# Reading a nanobody interface on a DnaA-type domain

The target is a protein from Rhodospirillales bacteria that contains the C-terminal domain of the chromosomal replication initiator DnaA. The site is a group of helices and adjoining loops, where hydrophobic and polar side chains lie close together. The binder is a 123-residue nanobody, numbered sequentially along its chain rather than by an antibody scheme. Every structure here, and every gain, loss or tie, is a computational estimate rather than a measurement.

Target sequence: MSGYEQDRYSSSDGRATVRIGGSTSSAGYAGRAAIVTPERILSVMAEESGISLELLLCARRDRKIARPRQLAMYLMRKLCFELSLAKIGASVGGRDHKTVMHACDLMDYLLTRDRNLQDLQQRVLNRLYGSAQ

Starting nanobody: QVQLVESGGGLVQAGGSLRLSCAASGSIYRIIIMGWYRQAPGKERELVAAITSGGSTKYADSVKGRFTISRDNAKNTVYLQMNSLKPEDTAVYYCNFLGYPSGGGSGVLYHYWGKGTPVTVSS

Modelled complex:
């Protein structure tokens, strides 16, 4: 038994169904963990990766564009975890939930062994939350 | 293996106060966010309060002015002071840490969850 668990599509985050109060009211925060937004994550990712926001949102699949995009989706899953996978995909160029799921699985794998992605994640987190003190 | 241990829940009358605490057993390399969530029967889990490694705080609108989140970095412990409790605050309260497992520099971020501590506010 553990208070520790992988952030997957099931269980501890509990609900892919966390309701963000009505669609457009409440300015994007209504009982959700909104320390950062998907838009803020994308903006910082663009700056730190050197891949423009336009490219992050477009359909191109070149690895140099796709990896920062996938890392952004992963961070949304971790930091905005009340959002469904479908909602995360909608925030990233209208992608579907399977694309987000794949990105998260890939990042779980790559972040343990790809130094460039690890460094990018650290730079983004430092911009979002400050350096570890 | 890191485990989060909550304490301080219980039964209290409306208008009363409770102080929740949550500590990690074991080592977490870098904690990014500590927070409290709650889930009432038949409702979705919701954020109550969070505090970042840099000290910034966020509160759900329903608890602003009544609840205060704080932390003790030396002990990897987060607290929730709950004042002026209302029956609608009745829920199971879960602590959550987001961070890296010990021994891993940059790597996979993990959400560590406590098992939850029940809070009942009687009217």
């Amino acid at each position: 038994m553990s208070g520790y668990e992988q952030d997957r599509y099931s269980s501890s985050d509990g609900r892919a169904t966390v309701r963000i109060g009505g669609s457009t009211s409440s300015a994007g925060y209504a009982g959700r963990a909104a320390i950062v937004t998907p838009e803020r994550i994308l903006s910082v990712m663009a700056e730190e990766s050197g891949i423009s926001l336009e490219l992050l949102l477009c359909a191109r699949r070149d690895r140099k564009i796709a990896r920062p995009r996938q890392l952004a989706m992963y961070l949304m899953r971790k930091l905005c975890f009340e959002l469904s996978l479908a909602k995360i995909g909608a925030s990233v160029g209208g992608r579907d939930h399977k694309t987000v799921m794949h990105a998260c699985d890939l990042m779980d794998y790559l972040l343990t062994r790809d130094r460039n992605l690890q460094d990018l994640q650290q730079r983004v987190l430092n911009r979002l939350y400050g350096s570890a003190q | 293996q890191v485990q989060l241990v909550e304490s301080g829940g219980g039964l209290v009358q409306a208008g009363g106060s409770l102080r929740l605490s949550c500590a990690a057993s074991g080592s977490i390399y870098r904690i990014i966010i500590m927070g409290w969530y709650r889930q009432a029967p038949g409702k979705e889990r919701e954020l109550v309060a969070a505090i970042t490694s840099g000290g910034s705080t966020k509160y759900a609108d329903s608890v602003k002015g009544r609840f205060t989140i704080s932390r003790d970095n030396a002990k990897n412990t987060v607290y929730l002071q709950m004042n002026s409790l209302k029956p609608e605050d009745t829920a199971v309260y879960y602590c959550n840490f987001l961070g890296y497992p010990s021994g891993g520099g940059s790597g996979v971020l993990y959400h560590y969850w406590g098992k939850g501590t029940p809070v009942t506010v009687s009217s």

Each candidate is built on the best design so far, called the parent sequence, and compared with it. Mutations come in pairs, so neither one alone can take the credit or the blame.

## CDR3 and its neighbouring loops

What does I32G + L109V do to binding? Predicted binding falls sharply, and the parent sequence stays. In the parent, the binder's Ile32 in CDR1 rests against the target's Tyr129. Leu109 in CDR3 lies against the target's Lys78, and its backbone hydrogen-bonds to Tyr74 and Lys78.

The candidate cannot be placed reliably, so we can only infer the cause. Glycine removes a hydrophobic side chain, while valine is shorter than leucine and branches right beside a backbone that has bonds to make.

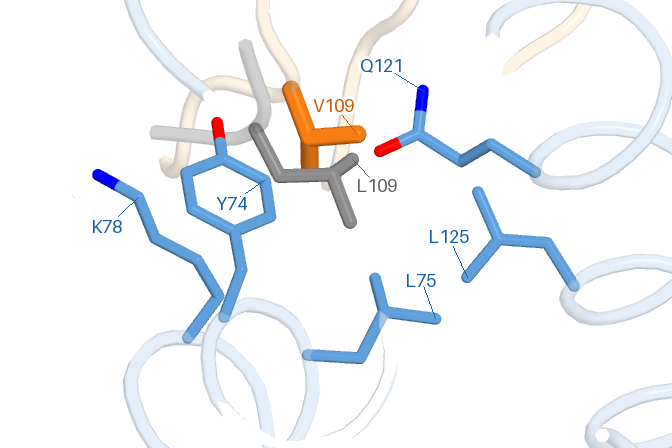
L109V is shown near the target's Tyr74, Leu75 and Lys78, with the old side chain gray, the new one orange and target residues blue. Dashes in these pictures mark polar contacts in a single prediction; the description keeps to bonds found in a majority of the models.

Does L109W + Y112V confer improved recognition of the target? No, predicted recognition is far worse, again without a trustworthy binding arrangement. Tryptophan puts a large, rigid ring where the binder's Leu109 meets the target's Lys78, and valine replaces the Tyr112 ring that leans on the target's Tyr4. With both a smaller and a larger residue faring badly, position 109 may need leucine's shape, although the accompanying mutations could be responsible.

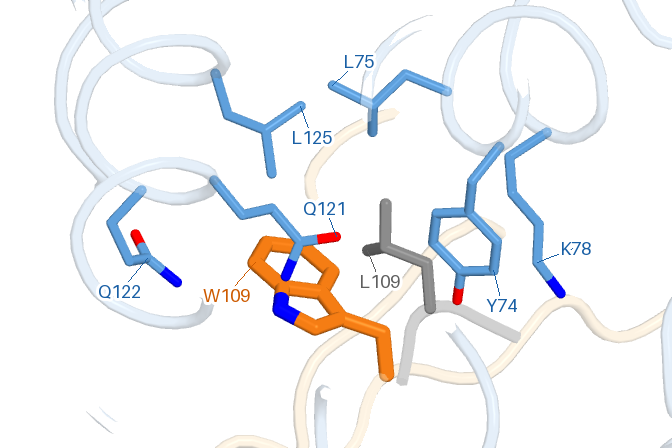
L109W is shown near the target's Tyr74, Lys78 and Leu125, with the candidate laid onto the earlier design's pose.

Should G54A + H111N bind worse than the parent sequence? Yes, it is expected to, and it is set aside. The binder's His111 hydrogen-bonds to the backbone of the target's Lys78 and sits against Lys78 and Phe81. Asparagine keeps the bond but loses the packing, plausibly because a small amide covers less surface than a ring. In CDR2, where Gly54 has no lasting contact, alanine only grazes the target's Tyr129 and Ser131.

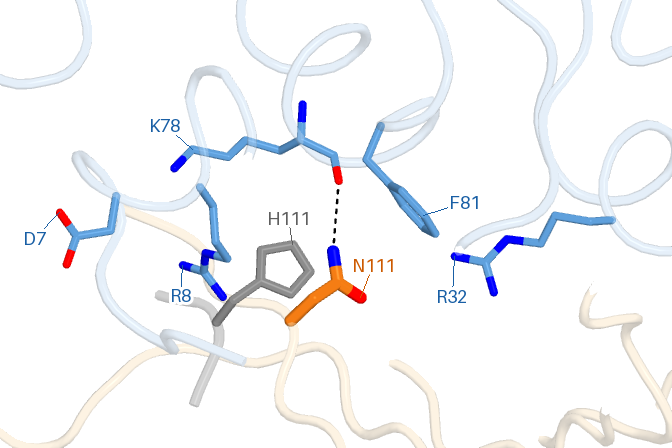
H111N is shown with target residues including Lys78 and Phe81.

What is the consequence of Y100Q + Y110R? Predicted binding is enhanced, and this candidate becomes the parent sequence. The changed side chains hardly explain it. The binder's Tyr100 hydrogen-bonds to the target's Gln121 and Gln122 and covers Leu125, whereas Gln100 merely brushes the two glutamines. Tyr110 only skims the target's Glu5, and Arg110 finds no regular partner.

The nanobody does shift, however. Its Ser53 now bonds to the backbone of the target's Tyr129, and its Gly105 backbone to Gln118, so the benefit may lie in how the whole binder sits.

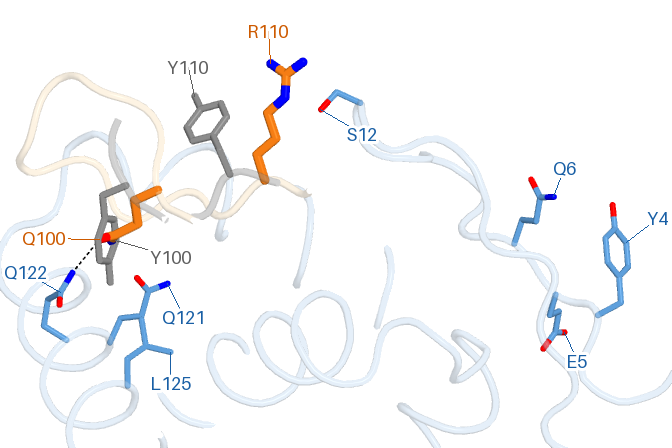
Y100Q + Y110R is shown with the target's Glu5, Gln121, Gln122 and Leu125.

## CDR2 and the hydrophobic patch

Does G55S + K58Y improve recognition? Yes, modelled recognition improves, and both mutations are carried forward. Position 55 makes no sustained contact as glycine or serine. The binder's Lys58 lies against the target's Ile35, while its replacement, tyrosine, hydrogen-bonds to Glu82, whose carboxylate is a natural acceptor for a hydroxyl.

As the binder resettles, its Ile33 meets the target's Phe81, Val108 meets Leu111, and Gln100 bonds to Gln121. These gains seem to outweigh the loss of the bonds just acquired by Ser53 and Gly105.

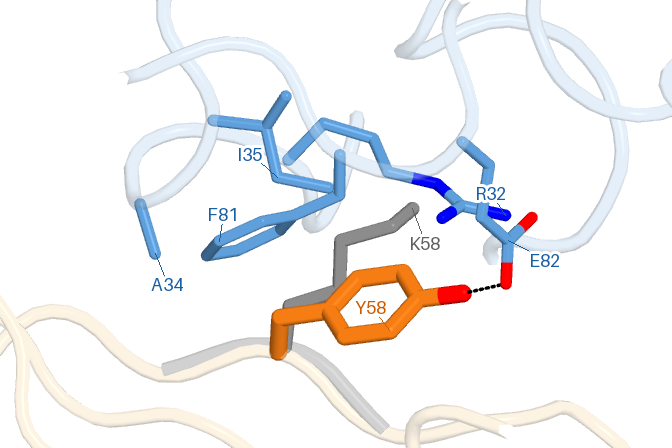
K58Y is shown near the target's Ile35, Phe81 and Glu82, with the old binder laid onto the new pose.

Would we expect I33Q + S56R to bind worse than its parent? Yes, it is predicted to be weaker and is not kept. The binder's Ile33 offers a nonpolar surface to the target's Phe81, but the polar glutamine lies against Tyr129 instead. Ser56 only grazes the target's Ala33 and Ala34, and the much longer arginine does no more than graze Ala34, Arg127 and Leu128.

The binder also moves. Its Ser53 gains bonds to the target's backbone, but Arg30 loses those to the target's Asn126 and Gly130, which may add to the cost.

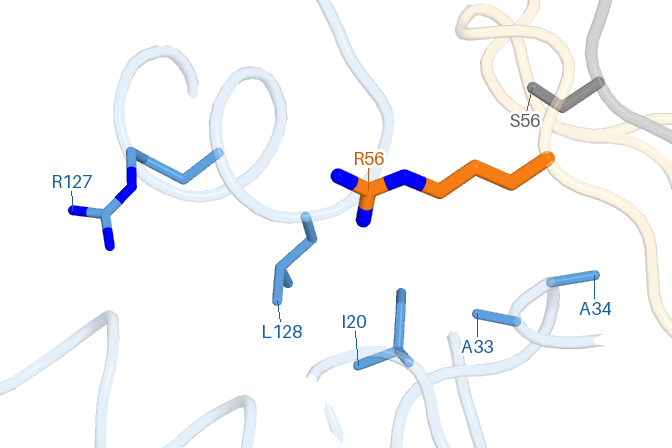
S56R is shown near the target's Ala33, Ala34, Arg127 and Leu128.

## The glutamine-rich helix and the target's tail

How does G107H + R110Y affect binding? Predicted binding is essentially unaltered, so the parent sequence stands. Histidine keeps the backbone bond from the binder's position 107 to the target's Gln121, adds a backbone bond with Leu111, and rests against Gln118 and Gln122. Meanwhile the binder's Gln100 loses its bond to Gln121. Restoring tyrosine at 110 brings no stable contact. There seems to be room for a side chain at 107, but more contacts need not mean a better design.

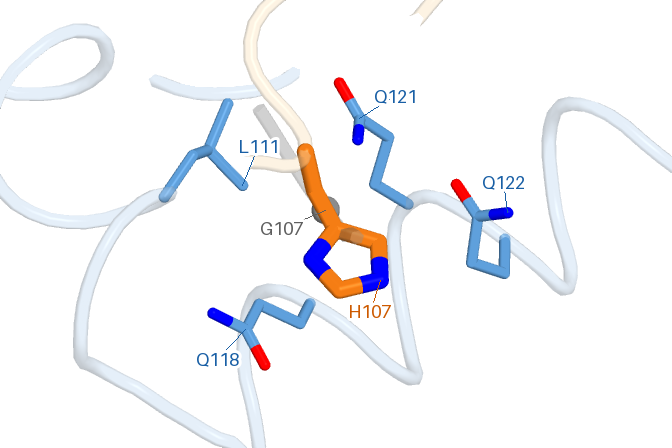
G107H is shown among the target's Leu111, Gln118, Gln121 and Gln122.

Is recognition improved by R30D + L98I? No, computed recognition worsens, and the candidate is dropped. The binder's Arg30 hydrogen-bonds to the target's Gln122, Asn126 and Gly130 backbone, and lies against Ala132. Arginine is long and has several hydrogen-bond donors. Aspartate is short, can only accept, and holds none of these contacts.

The binder's Leu98 sits against the target's Lys78, which the differently branched isoleucine scarcely reaches. New contacts by Ile32, Ile33 and Gly54 apparently fail to compensate.

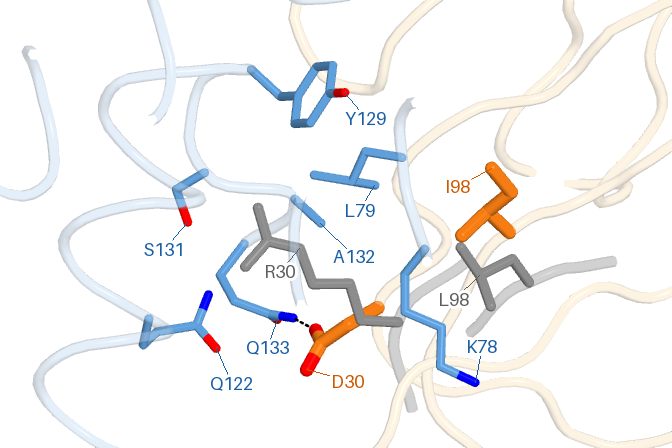
R30D + L98I is shown with the target's Lys78, Leu79, Gln122 and Ala132.

Should R30S + T52R bind less well than the parent sequence? Yes, far less well by prediction, with no dependable model of the complex, so the parent stays. Serine is probably too short to span the target residues that the binder's Arg30 links. Arginine at 52 also puts a long, charged chain where the compact threonine fits against the target's Tyr129. Either change could be disruptive.

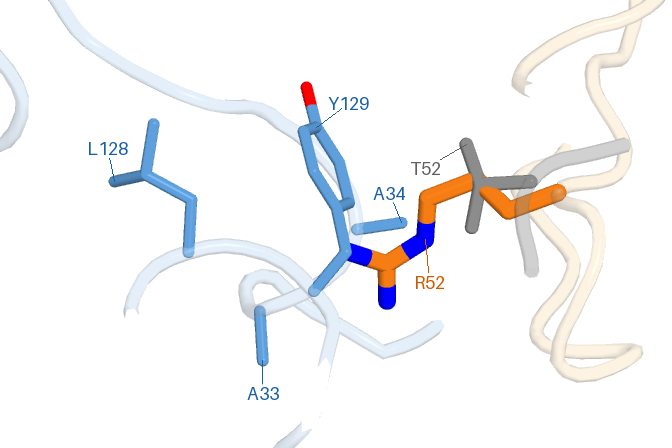
T52R is shown near the target's Ala33, Ala34, Leu128 and Tyr129.

## Around the target's Ile35, Phe81 and Tyr129

What follows from G54V + S56A? Binding is predicted to strengthen, and this becomes the parent sequence. The binder's Val54 packs against the target's Tyr129, which glycine does not engage and alanine only grazed in the earlier candidate. Ala56 settles against the target's Ala34 and Ile35, where serine made only glancing contact.

Small nonpolar side chains appear to suit these nonpolar surfaces. With the accompanying shift, the binder's Ile33 also reaches the target's Leu79, and Tyr29 reaches Ala132.

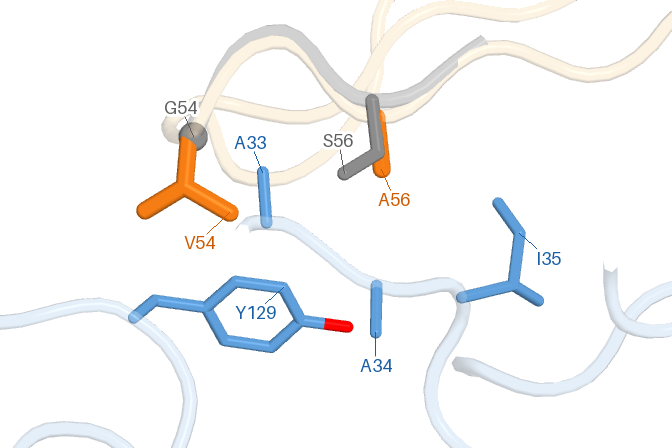
G54V + S56A is shown with the target's Ala34, Ile35 and Tyr129, the old binder laid onto the new pose.

Does Y58Q + S106M give better recognition? No, predicted recognition declines, and the parent is retained. By now the binder's Tyr58 lies against the target's Phe81 and Glu82 as well as bonding to Glu82. Glutamine gives all this up and rests on Ala34, while the binder's Ala56 loses the target's Ile35. Ser106 only brushes the target's Leu111, and methionine finds no lasting contact, so position 58 looks the likelier cause.

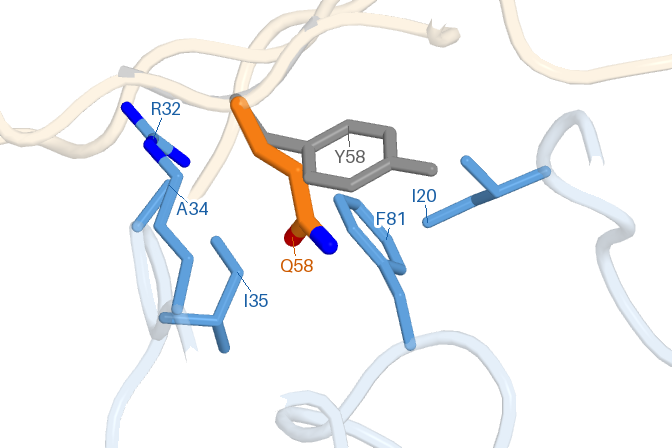
Y58Q is shown near the target's Ala34, Ile35 and Phe81, with the old binder laid onto the new pose.

Is Y58K + G107N likely to bind worse than its parent? No, it is predicted to bind about as well, and the parent stays. The binder's Lys58 preserves the packing on the target's Phe81 and Glu82, adds Ile35, and forms a salt bridge with Glu82. A hydrocarbon stem with a positive tip can apparently do tyrosine's job in this setting, although the original lysine contacted only Ile35.

Asn107 keeps the backbone bond to the target's Gln121 and loses the one with Leu111, while gaining a bond to Gln122 and packing on Gln118.

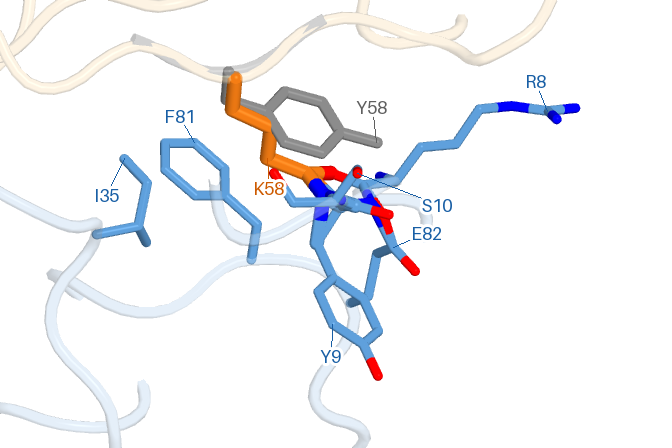
Y58K is shown near the target's Ile35, Phe81 and Glu82, with the old binder laid onto the new pose.

What does Y58D + G105K mean for binding? Modelled binding is reduced, and the candidate is set aside. Lysine at the binder's position 105 keeps glycine's backbone bond to the target's Gln118. Asp58, like glutamine before it, leaves the target's Phe81 and Glu82 for Ala34. It is probably too short to cover the ring, and its charge should repel the glutamate. The binder's Ile33 and Ala50 also come off Phe81, though Tyr37 moves onto it.

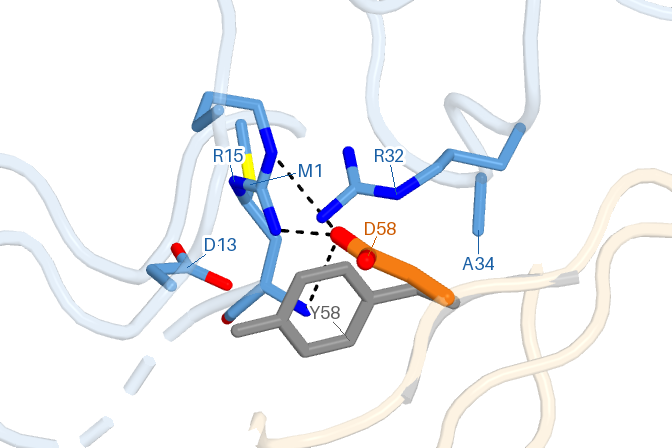
Y58D is shown near the target's Arg15, Arg32 and Ala34, with the old binder laid onto the new pose.

Does Y58K + G105Q improve recognition? No, predicted recognition is about the same, and the parent is unchanged. This time the binder's Lys58 makes no salt bridge, lying against the target's Ala16, Thr17, Ile35 and Phe81. Gln105 loses the backbone bond to the target's Gln118, while Ser53 gains one to Tyr129. Both of these lysine candidates keep position 58 on Phe81, which suggests that this packing matters more than a bond to Glu82.

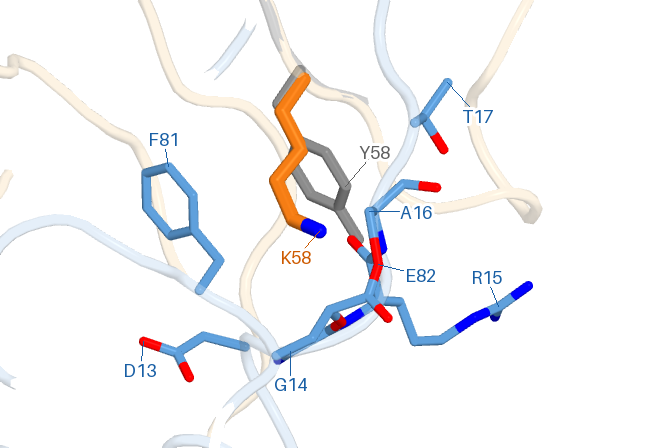
Y58K is shown near the target's Ala16, Thr17, Phe81 and Glu82, with the old binder laid onto the new pose.

Should I33Y + A50M bind worse than the parent sequence? Yes, it is expected to be weaker and is not adopted. The binder's Ile33 fits against the target's Leu79 and Phe81, and Ala50 against Phe81. Both larger replacements end up elsewhere, tyrosine on the target's Tyr129 and methionine on Ala34, and the binder's Tyr58 loses Phe81 too. Hydrophobicity alone seems insufficient, since the side chains must also fit the space.

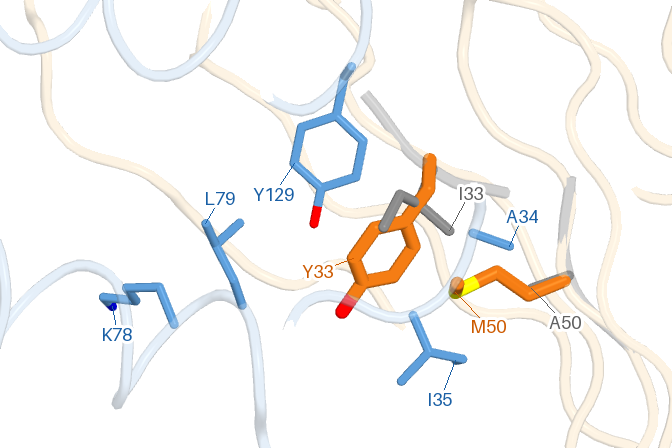
I33Y + A50M is shown with the target's Ala34, Leu79 and Tyr129, the old binder laid onto the new pose.

## The interface as a whole

The best design is the G54V + S56A candidate, which also inherits Y100Q + Y110R and G55S + K58Y. It is predicted to bind far better than the starting nanobody, with a confidently modelled interface.

Final nanobody: QVQLVESGGGLVQAGGSLRLSCAASGSIYRIIIMGWYRQAPGKERELVAAITSVSATYYADSVKGRFTISRDNAKNTVYLQMNSLKPEDTAVYYCNFLGQPSGGGSGVLRHYWGKGTPVTVSS

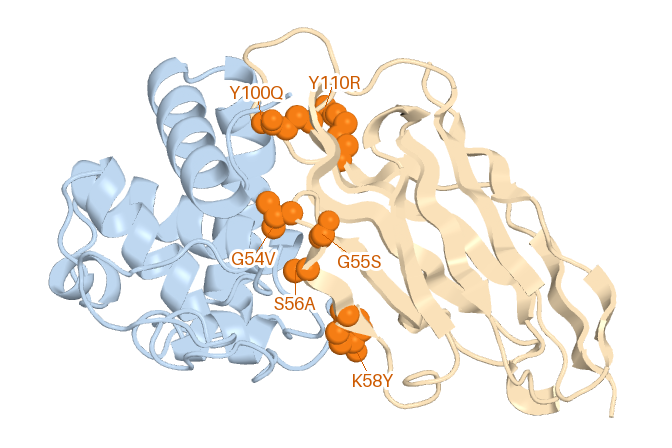
The whole final complex is shown with the target pale blue, the binder pale orange and the side chains that differ from the start as orange spheres.

So what does this target want? The predictions favor compact nonpolar side chains on its hydrophobic surfaces: the binder's Ile33 and Ala50 on the target's Phe81, Ala56 on Ala34 and Ile35, and Val54 beside Ile32 and Thr52 on Tyr129. Position 58 does best when it reaches Phe81, with tyrosine or, in the later setting, lysine.

Along the polar edge, they favor a long hydrogen-bond donor, the binder's Arg30, facing the target's Asn126 and nearby backbone, and Gln100 facing Gln121 and Gln122. The binder's Leu98 and Leu109 cover the target's Lys78, while the CDR3 backbone bonds to Tyr74, Lys78, Leu111, Gln118 and Gln121. Positions 105 and 107 appear to tolerate some polar side chains.

With the caution that every mutation has a partner, the predictions argue against shortening the binder's Arg30, stripping Ile32, resizing Leu109, making position 33 polar, crowding 33, 50, 52 or 56, and placing glutamine or aspartate at 58.